Student: The target is 2-iminobutanoate/2-iminopropanoate deaminase.

Target sequence: MSIQRIDSGARMSQLVIHNSIAYLAGQVDETSVVGRPAGEQTANILKQIDTYLEKAGTDKTRLLTATIYLADMADFGAMNGAWEAWISPQGLPTRATVEAKLAGPEFTVEIVVTAAI

Starting minibinder: NLLKGLKLVIVKDNDFEYPALQLKLGTSDLDEAIEYAKEVKKELQKKFGEYFRRAIRKDKNGKYYALFYNP

Tutor: Every structure and binding outcome here comes from computation, not from measurement.

Student: Suppose the first trial puts Tyr51Lys into the binder. Is that an upgrade?

Tutor: No, a large predicted downgrade. The binder's loop residue Tyr51 rests against target Asp7 and Gln14, pairs backbones with target Ser8 and hydrogen-bonds to target Glu30. With lysine, no reliable binding pose emerges, suggesting that a flexible chain cannot replace the ring.

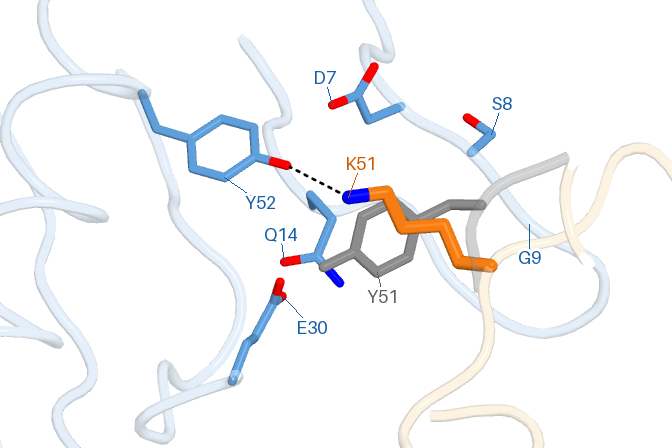
Tyr51Lys near target Asp7, Ser8, Gln14 and Glu30, with the old side chain gray, the new one orange and target residues blue. Only one of the repeated predictions is pictured each time, with dashes for its possible hydrogen bonds; the text counts only contacts that most of the models share.

Student: What is the impact of Arg57Val on binding strength?

Tutor: Predicted strength decreases. On the binder's third strand, Arg57 lies against target Pro105 and forms a salt bridge with target Glu106. Valine has neither the reach nor the charge for that bridge, and the binder's placement becomes uncertain.

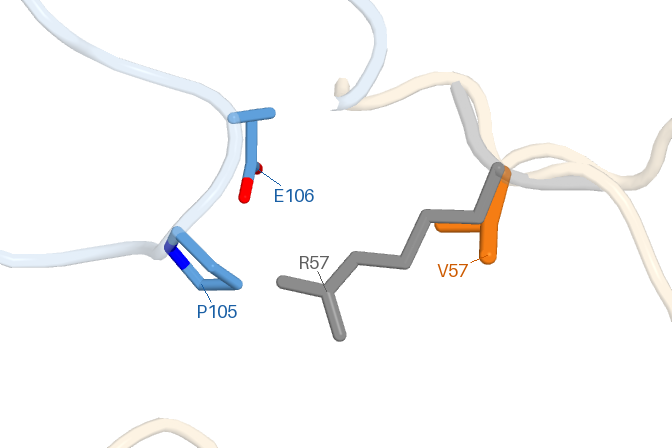
Arg57Val beside target Pro105 and Glu106.

Student: Does Pro71Tyr leave binding better or worse than in the parent sequence?

Tutor: Worse, as modelled. The binder's last residue, Pro71, touches target Met12, and its backbone hydrogen-bonds to target Arg11. Tyrosine may be too bulky here, though there is no dependable pose to show it.

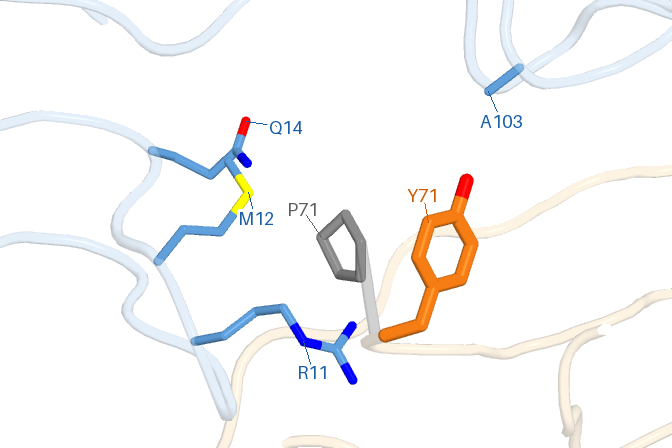
Pro71Tyr, overlaid on the parent's pose, near target Arg11 and Met12.

Student: Is Asn1Gly harmful or helpful?

Tutor: Neither, by prediction. Neither residue makes a lasting target contact from this end of the binder. The starting design remains the parent sequence.

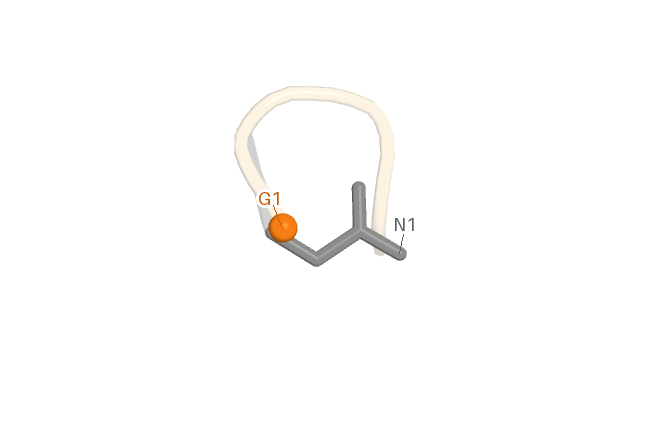
Asn1Gly, with no target residue near enough to draw.

Student: Would swapping in Glu50Asn be an upgrade?

Tutor: No, more of a wash in the predictions. Both residues sit against target Gly9, so this binder loop position seems not to need its charge. Glu50 stays.

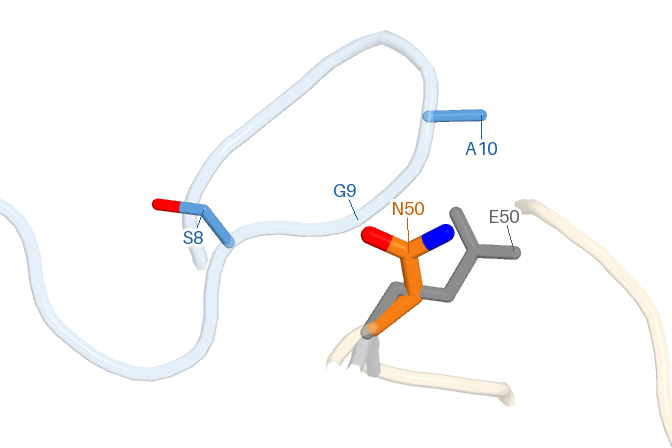
Glu50Asn beside target Ser8, Gly9 and Ala10.

Student: Identify the impact of Arg54Met.

Tutor: Computed binding strength increases. On the binder's third strand, arginine hydrogen-bonds to the backbone of target Glu30. Methionine instead packs against that residue and bonds to it through its own backbone, perhaps seating the strand more snugly. Met54 joins the parent sequence.

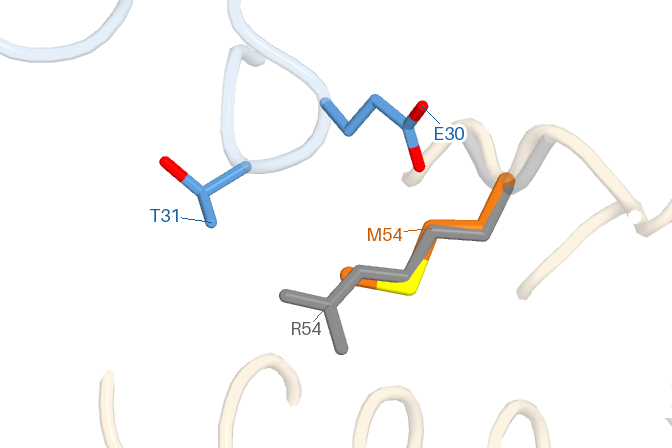
Arg54Met beside target Glu30 and Thr31.

Student: Tell me whether Ile56Leu binds better or worse than this new parent.

Tutor: Neither; predicted binding looks about equal. The side chain trades contact with target Val33 for target Thr31, while binder Arg53 loses its hydrogen bond to the backbone of target Gly26. The substitution is not kept.

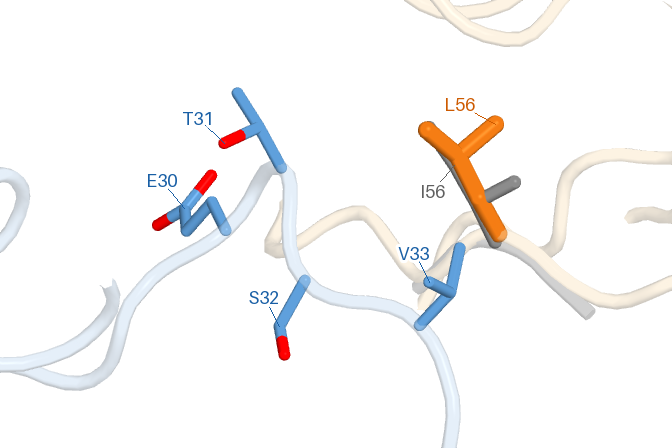
Ile56Leu near target Thr31 and Val33.

Student: Are Asp13Val and Tyr51Asn together harmful or helpful?

Tutor: Very harmful, the predictions say. Binder Asp13 only grazes target Ala103, Gly104 and Pro105, whereas binder Tyr51 is closely engaged. The variant has no trustworthy pose. Losing the ring is the likelier cause, but this trial cannot separate the two.

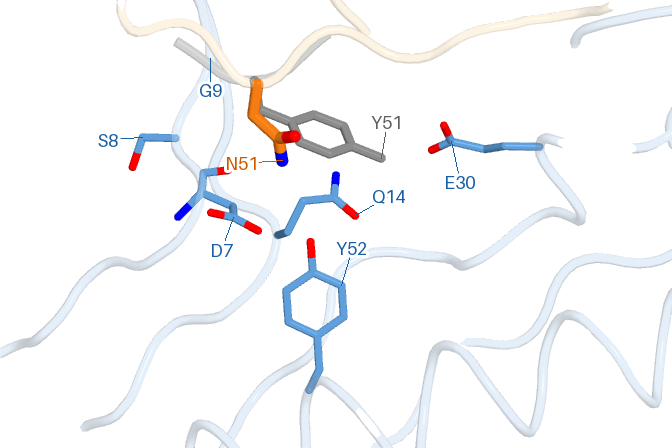
Tyr51Asn, overlaid on the parent's pose, near target Asp7, Gln14 and Glu30.

Student: Suppose someone swaps in Ile56Thr and Arg57Phe. An upgrade?

Tutor: No, a large computed downgrade. Threonine still meets target Val33, but phenylalanine merely leans on target Glu106, without a salt bridge. The hydrogen bonds from binder Arg53 to target Gly26 and binder Met54 to target Glu30 also go, so the pair may unsettle the whole strand.

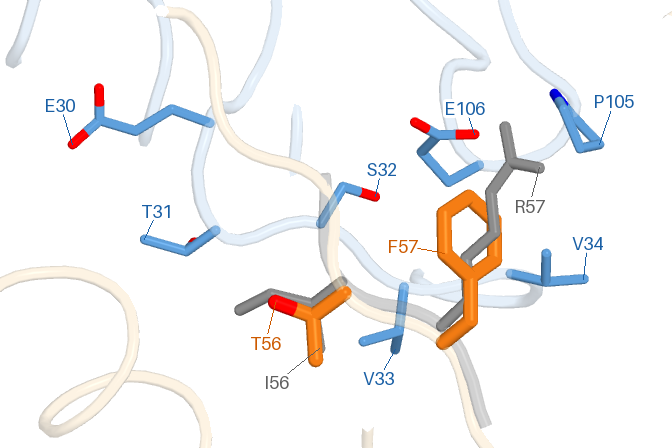
Ile56Thr and Arg57Phe with target Val33, Pro105 and Glu106.

Student: What does Tyr51Asn alone do to binding strength?

Tutor: Predicted strength falls sharply. Asparagine is probably too small to span target Asp7, Gln14 and Glu30 as tyrosine does, and the binder finds no convincing placement. This substitution is damaging even without Asp13Val.

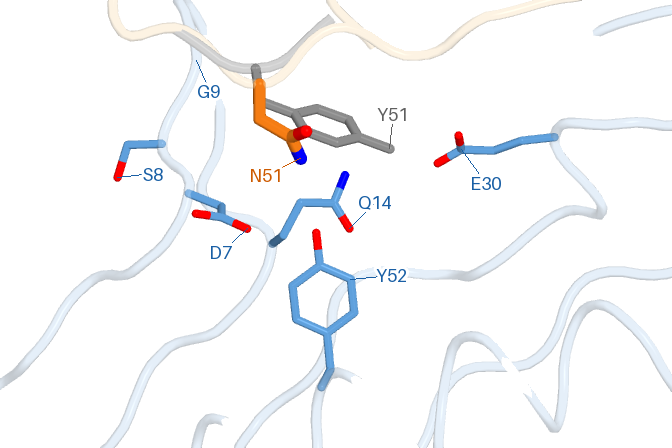
Tyr51Asn near target Asp7, Ser8, Gln14 and Glu30.

Student: Do Asn14Lys and Tyr51Lys leave binding better or worse?

Tutor: Far worse, as modelled, again without a reliable pose. Binder Asn14 brushes target Lys101, so lysine there could be repelled. But Tyr51Lys alone already causes a large drop, leaving the effect of Asn14Lys unknown.

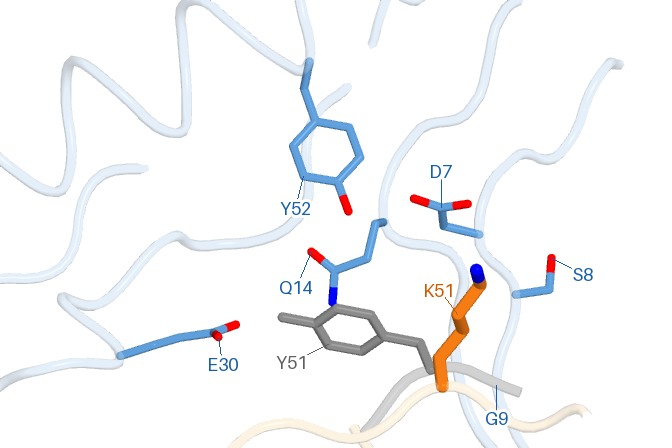
Tyr51Lys near target Asp7, Gln14 and Glu30.

Student: Is Tyr51Phe with Ile56Ser harmful or helpful?

Tutor: Harmful, by prediction. Phenylalanine keeps the contacts with target Asp7, Ser8 and Gln14 but lacks the hydroxyl that bonds to target Glu30. Serine scarcely reaches target Val33. Binder Glu50 also lets go of target Gly9 and Ala10, and binder Arg53 of target Gly26. The drop is milder than with lysine or asparagine at 51, perhaps because a ring remains, but neither substitution can be blamed alone.

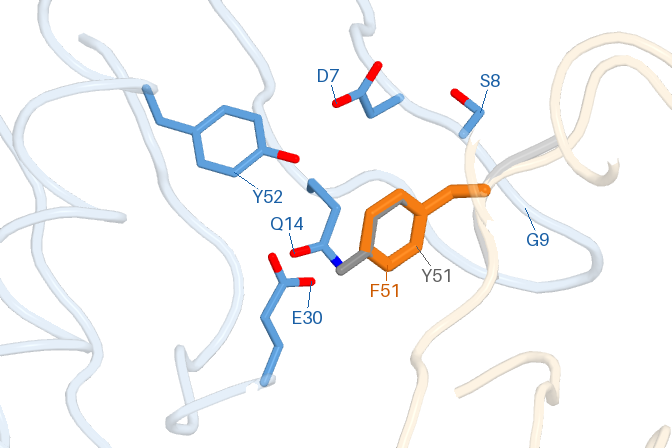
Tyr51Phe near target Asp7, Ser8, Gln14 and Glu30.

Student: Would Met54His be an upgrade?

Tutor: No, a steep predicted downgrade. Histidine bonds to the backbone of target Glu30, as arginine does, and gives up methionine's packing. In addition, binder Glu50 and Arg53 lose their hydrogen bonds to target Ala10 and Gly26, respectively. A rigid ring may fit here less easily than either flexible chain.

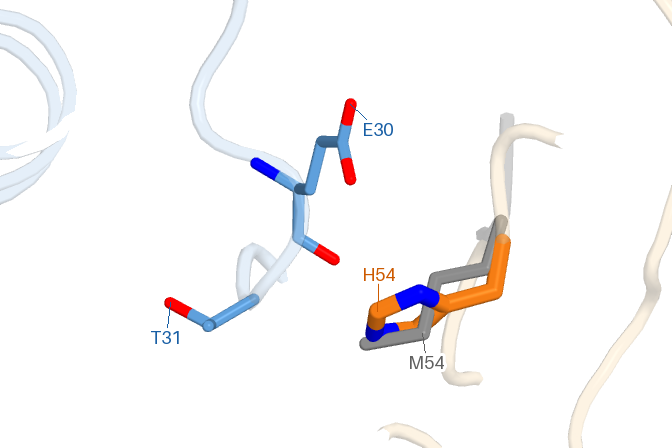
Met54His beside target Glu30 and Thr31.

Student: Identify the impact of Asp13Tyr with Met54Arg.

Tutor: Expected binding strength decreases. Tyrosine, on the binder's first strand, settles against target Ala103, Gly104 and Pro105, but arginine forfeits the packing on target Glu30. Undoing the earlier gain could explain the decline; the tyrosine's own effect is unresolved.

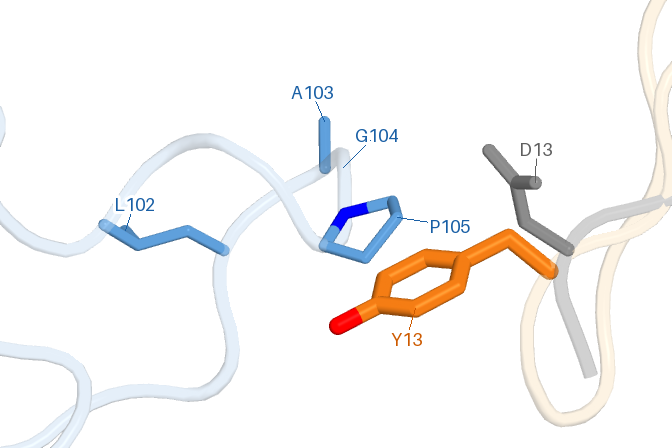
Asp13Tyr beside target Ala103, Gly104 and Pro105.

Student: Is binding better or worse with Asn14Asp and Asn70Gln?

Tutor: Better, in the predictions. In the binder's loops, Asp14 turns a glancing contact with target Lys101 into a salt bridge. Gln70 keeps asparagine's contacts with target Ala10 and Arg11, adding contact with target Gly9 and a hydrogen bond to the Ala10 backbone, both of which binder Glu50 loses. Either substitution could drive the gain, and both enter the parent sequence.

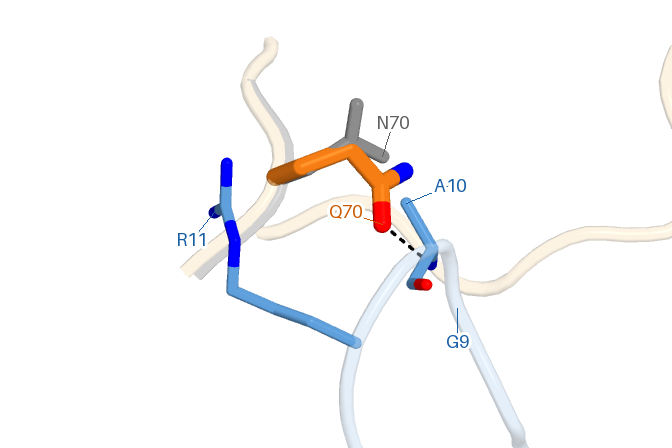
Asn70Gln beside target Gly9, Ala10 and Arg11.

Student: In this parent, is Tyr51Asn harmful or helpful?

Tutor: Very harmful, as computed. Asparagine only skims target Asp7, Ser8, Gly9 and Gln14, without tyrosine's hydrogen bonds. Binder Arg53 loses its packing on target Val28 and Glu30, and binder Met54 its bond to that glutamate. The tyrosine seems to steady the neighbouring strand too.

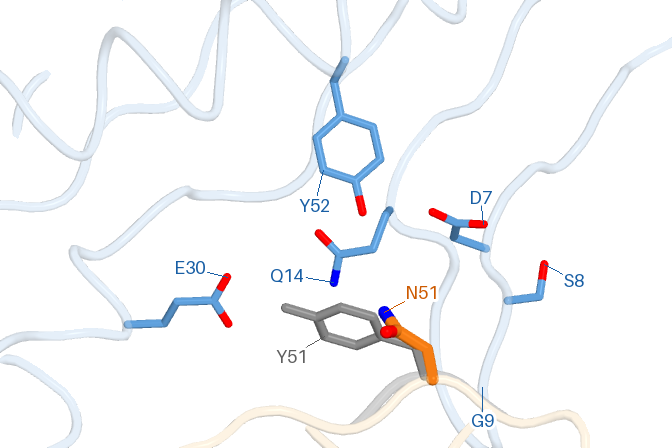
Tyr51Asn near target Asp7, Ser8, Gly9 and Gln14.

Student: Suppose Phe16Ile goes in. Is that an upgrade?

Tutor: No, a predicted wash. Either side chain on the binder's second strand hardly reaches target Ala103, so little seems at stake. Phe16 stays.

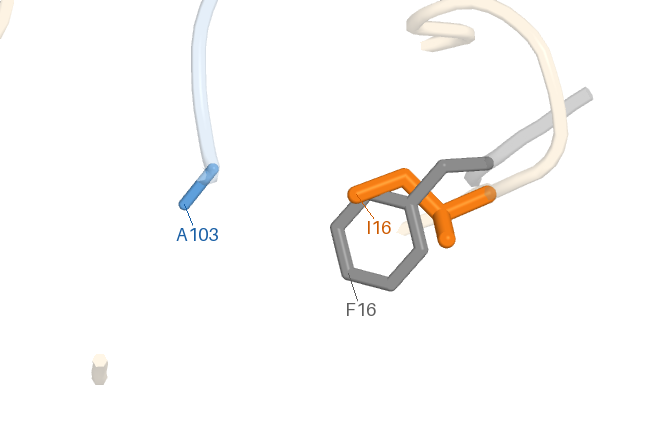
Phe16Ile near target Ala103.

Student: How does Ala55Lys affect binding strength?

Tutor: Predicted strength increases. Alanine, on the binder's third strand, only brushes target Glu30 and Glu106. Lysine extends along target Glu106 and Phe107 and hydrogen-bonds to the backbone of target Ala103; its length and positive charge probably suit this acidic neighbourhood. Binder Arg53 gains a salt bridge with target Glu30, and binder Asp14 packs against target Lys101, although binder Asp13 now lies near the like-charged target Glu106. Lys55 is kept.

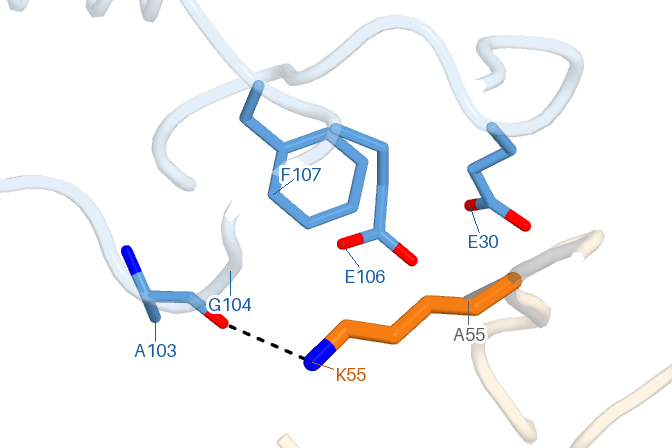
Ala55Lys among target Glu30, Ala103, Glu106 and Phe107.

Student: Which design comes out best overall?

Tutor: The one carrying Asn14Asp, Arg54Met, Ala55Lys and Asn70Gln. It is predicted to bind far better than the start, with a confidently modelled interface.

Its sequence: NLLKGLKLVIVKDDDFEYPALQLKLGTSDLDEAIEYAKEVKKELQKKFGEYFRMKIRKDKNGKYYALFYQP

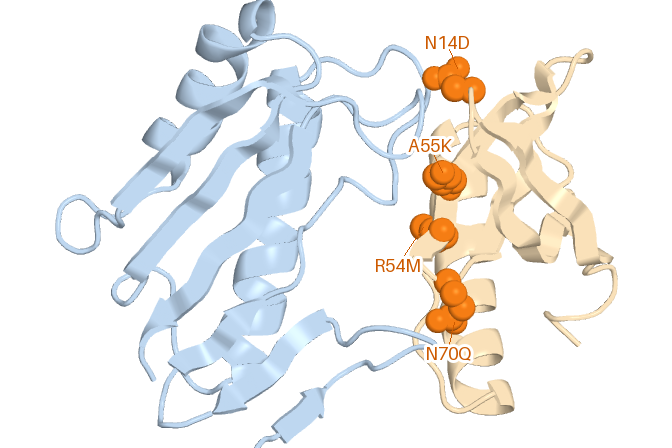
The final complex, with the target pale blue, the binder pale orange and side chains that differ from the start as orange spheres.

Student: What does this target want from a binder?

Tutor: The predictions favor tyrosine at binder position 51, with its ring against target Asp7 and Gln14 and its hydroxyl reaching target Glu30. Along the binder's third strand, they favor long, positive side chains at 53, 55 and 57, near target Glu30 and Glu106, although 53 is never varied. Between these, methionine suits 54, and isoleucine or leucine suits 56. In the binder's loops, they favor keeping Pro71 and, as a pair, Asp14 facing target Lys101 and Gln70 beside target Ala10.

They disfavor lysine or asparagine at binder position 51, histidine at 54, valine at 57 and tyrosine at 71, while the substitutions tried at 1, 16 and 50 make little difference.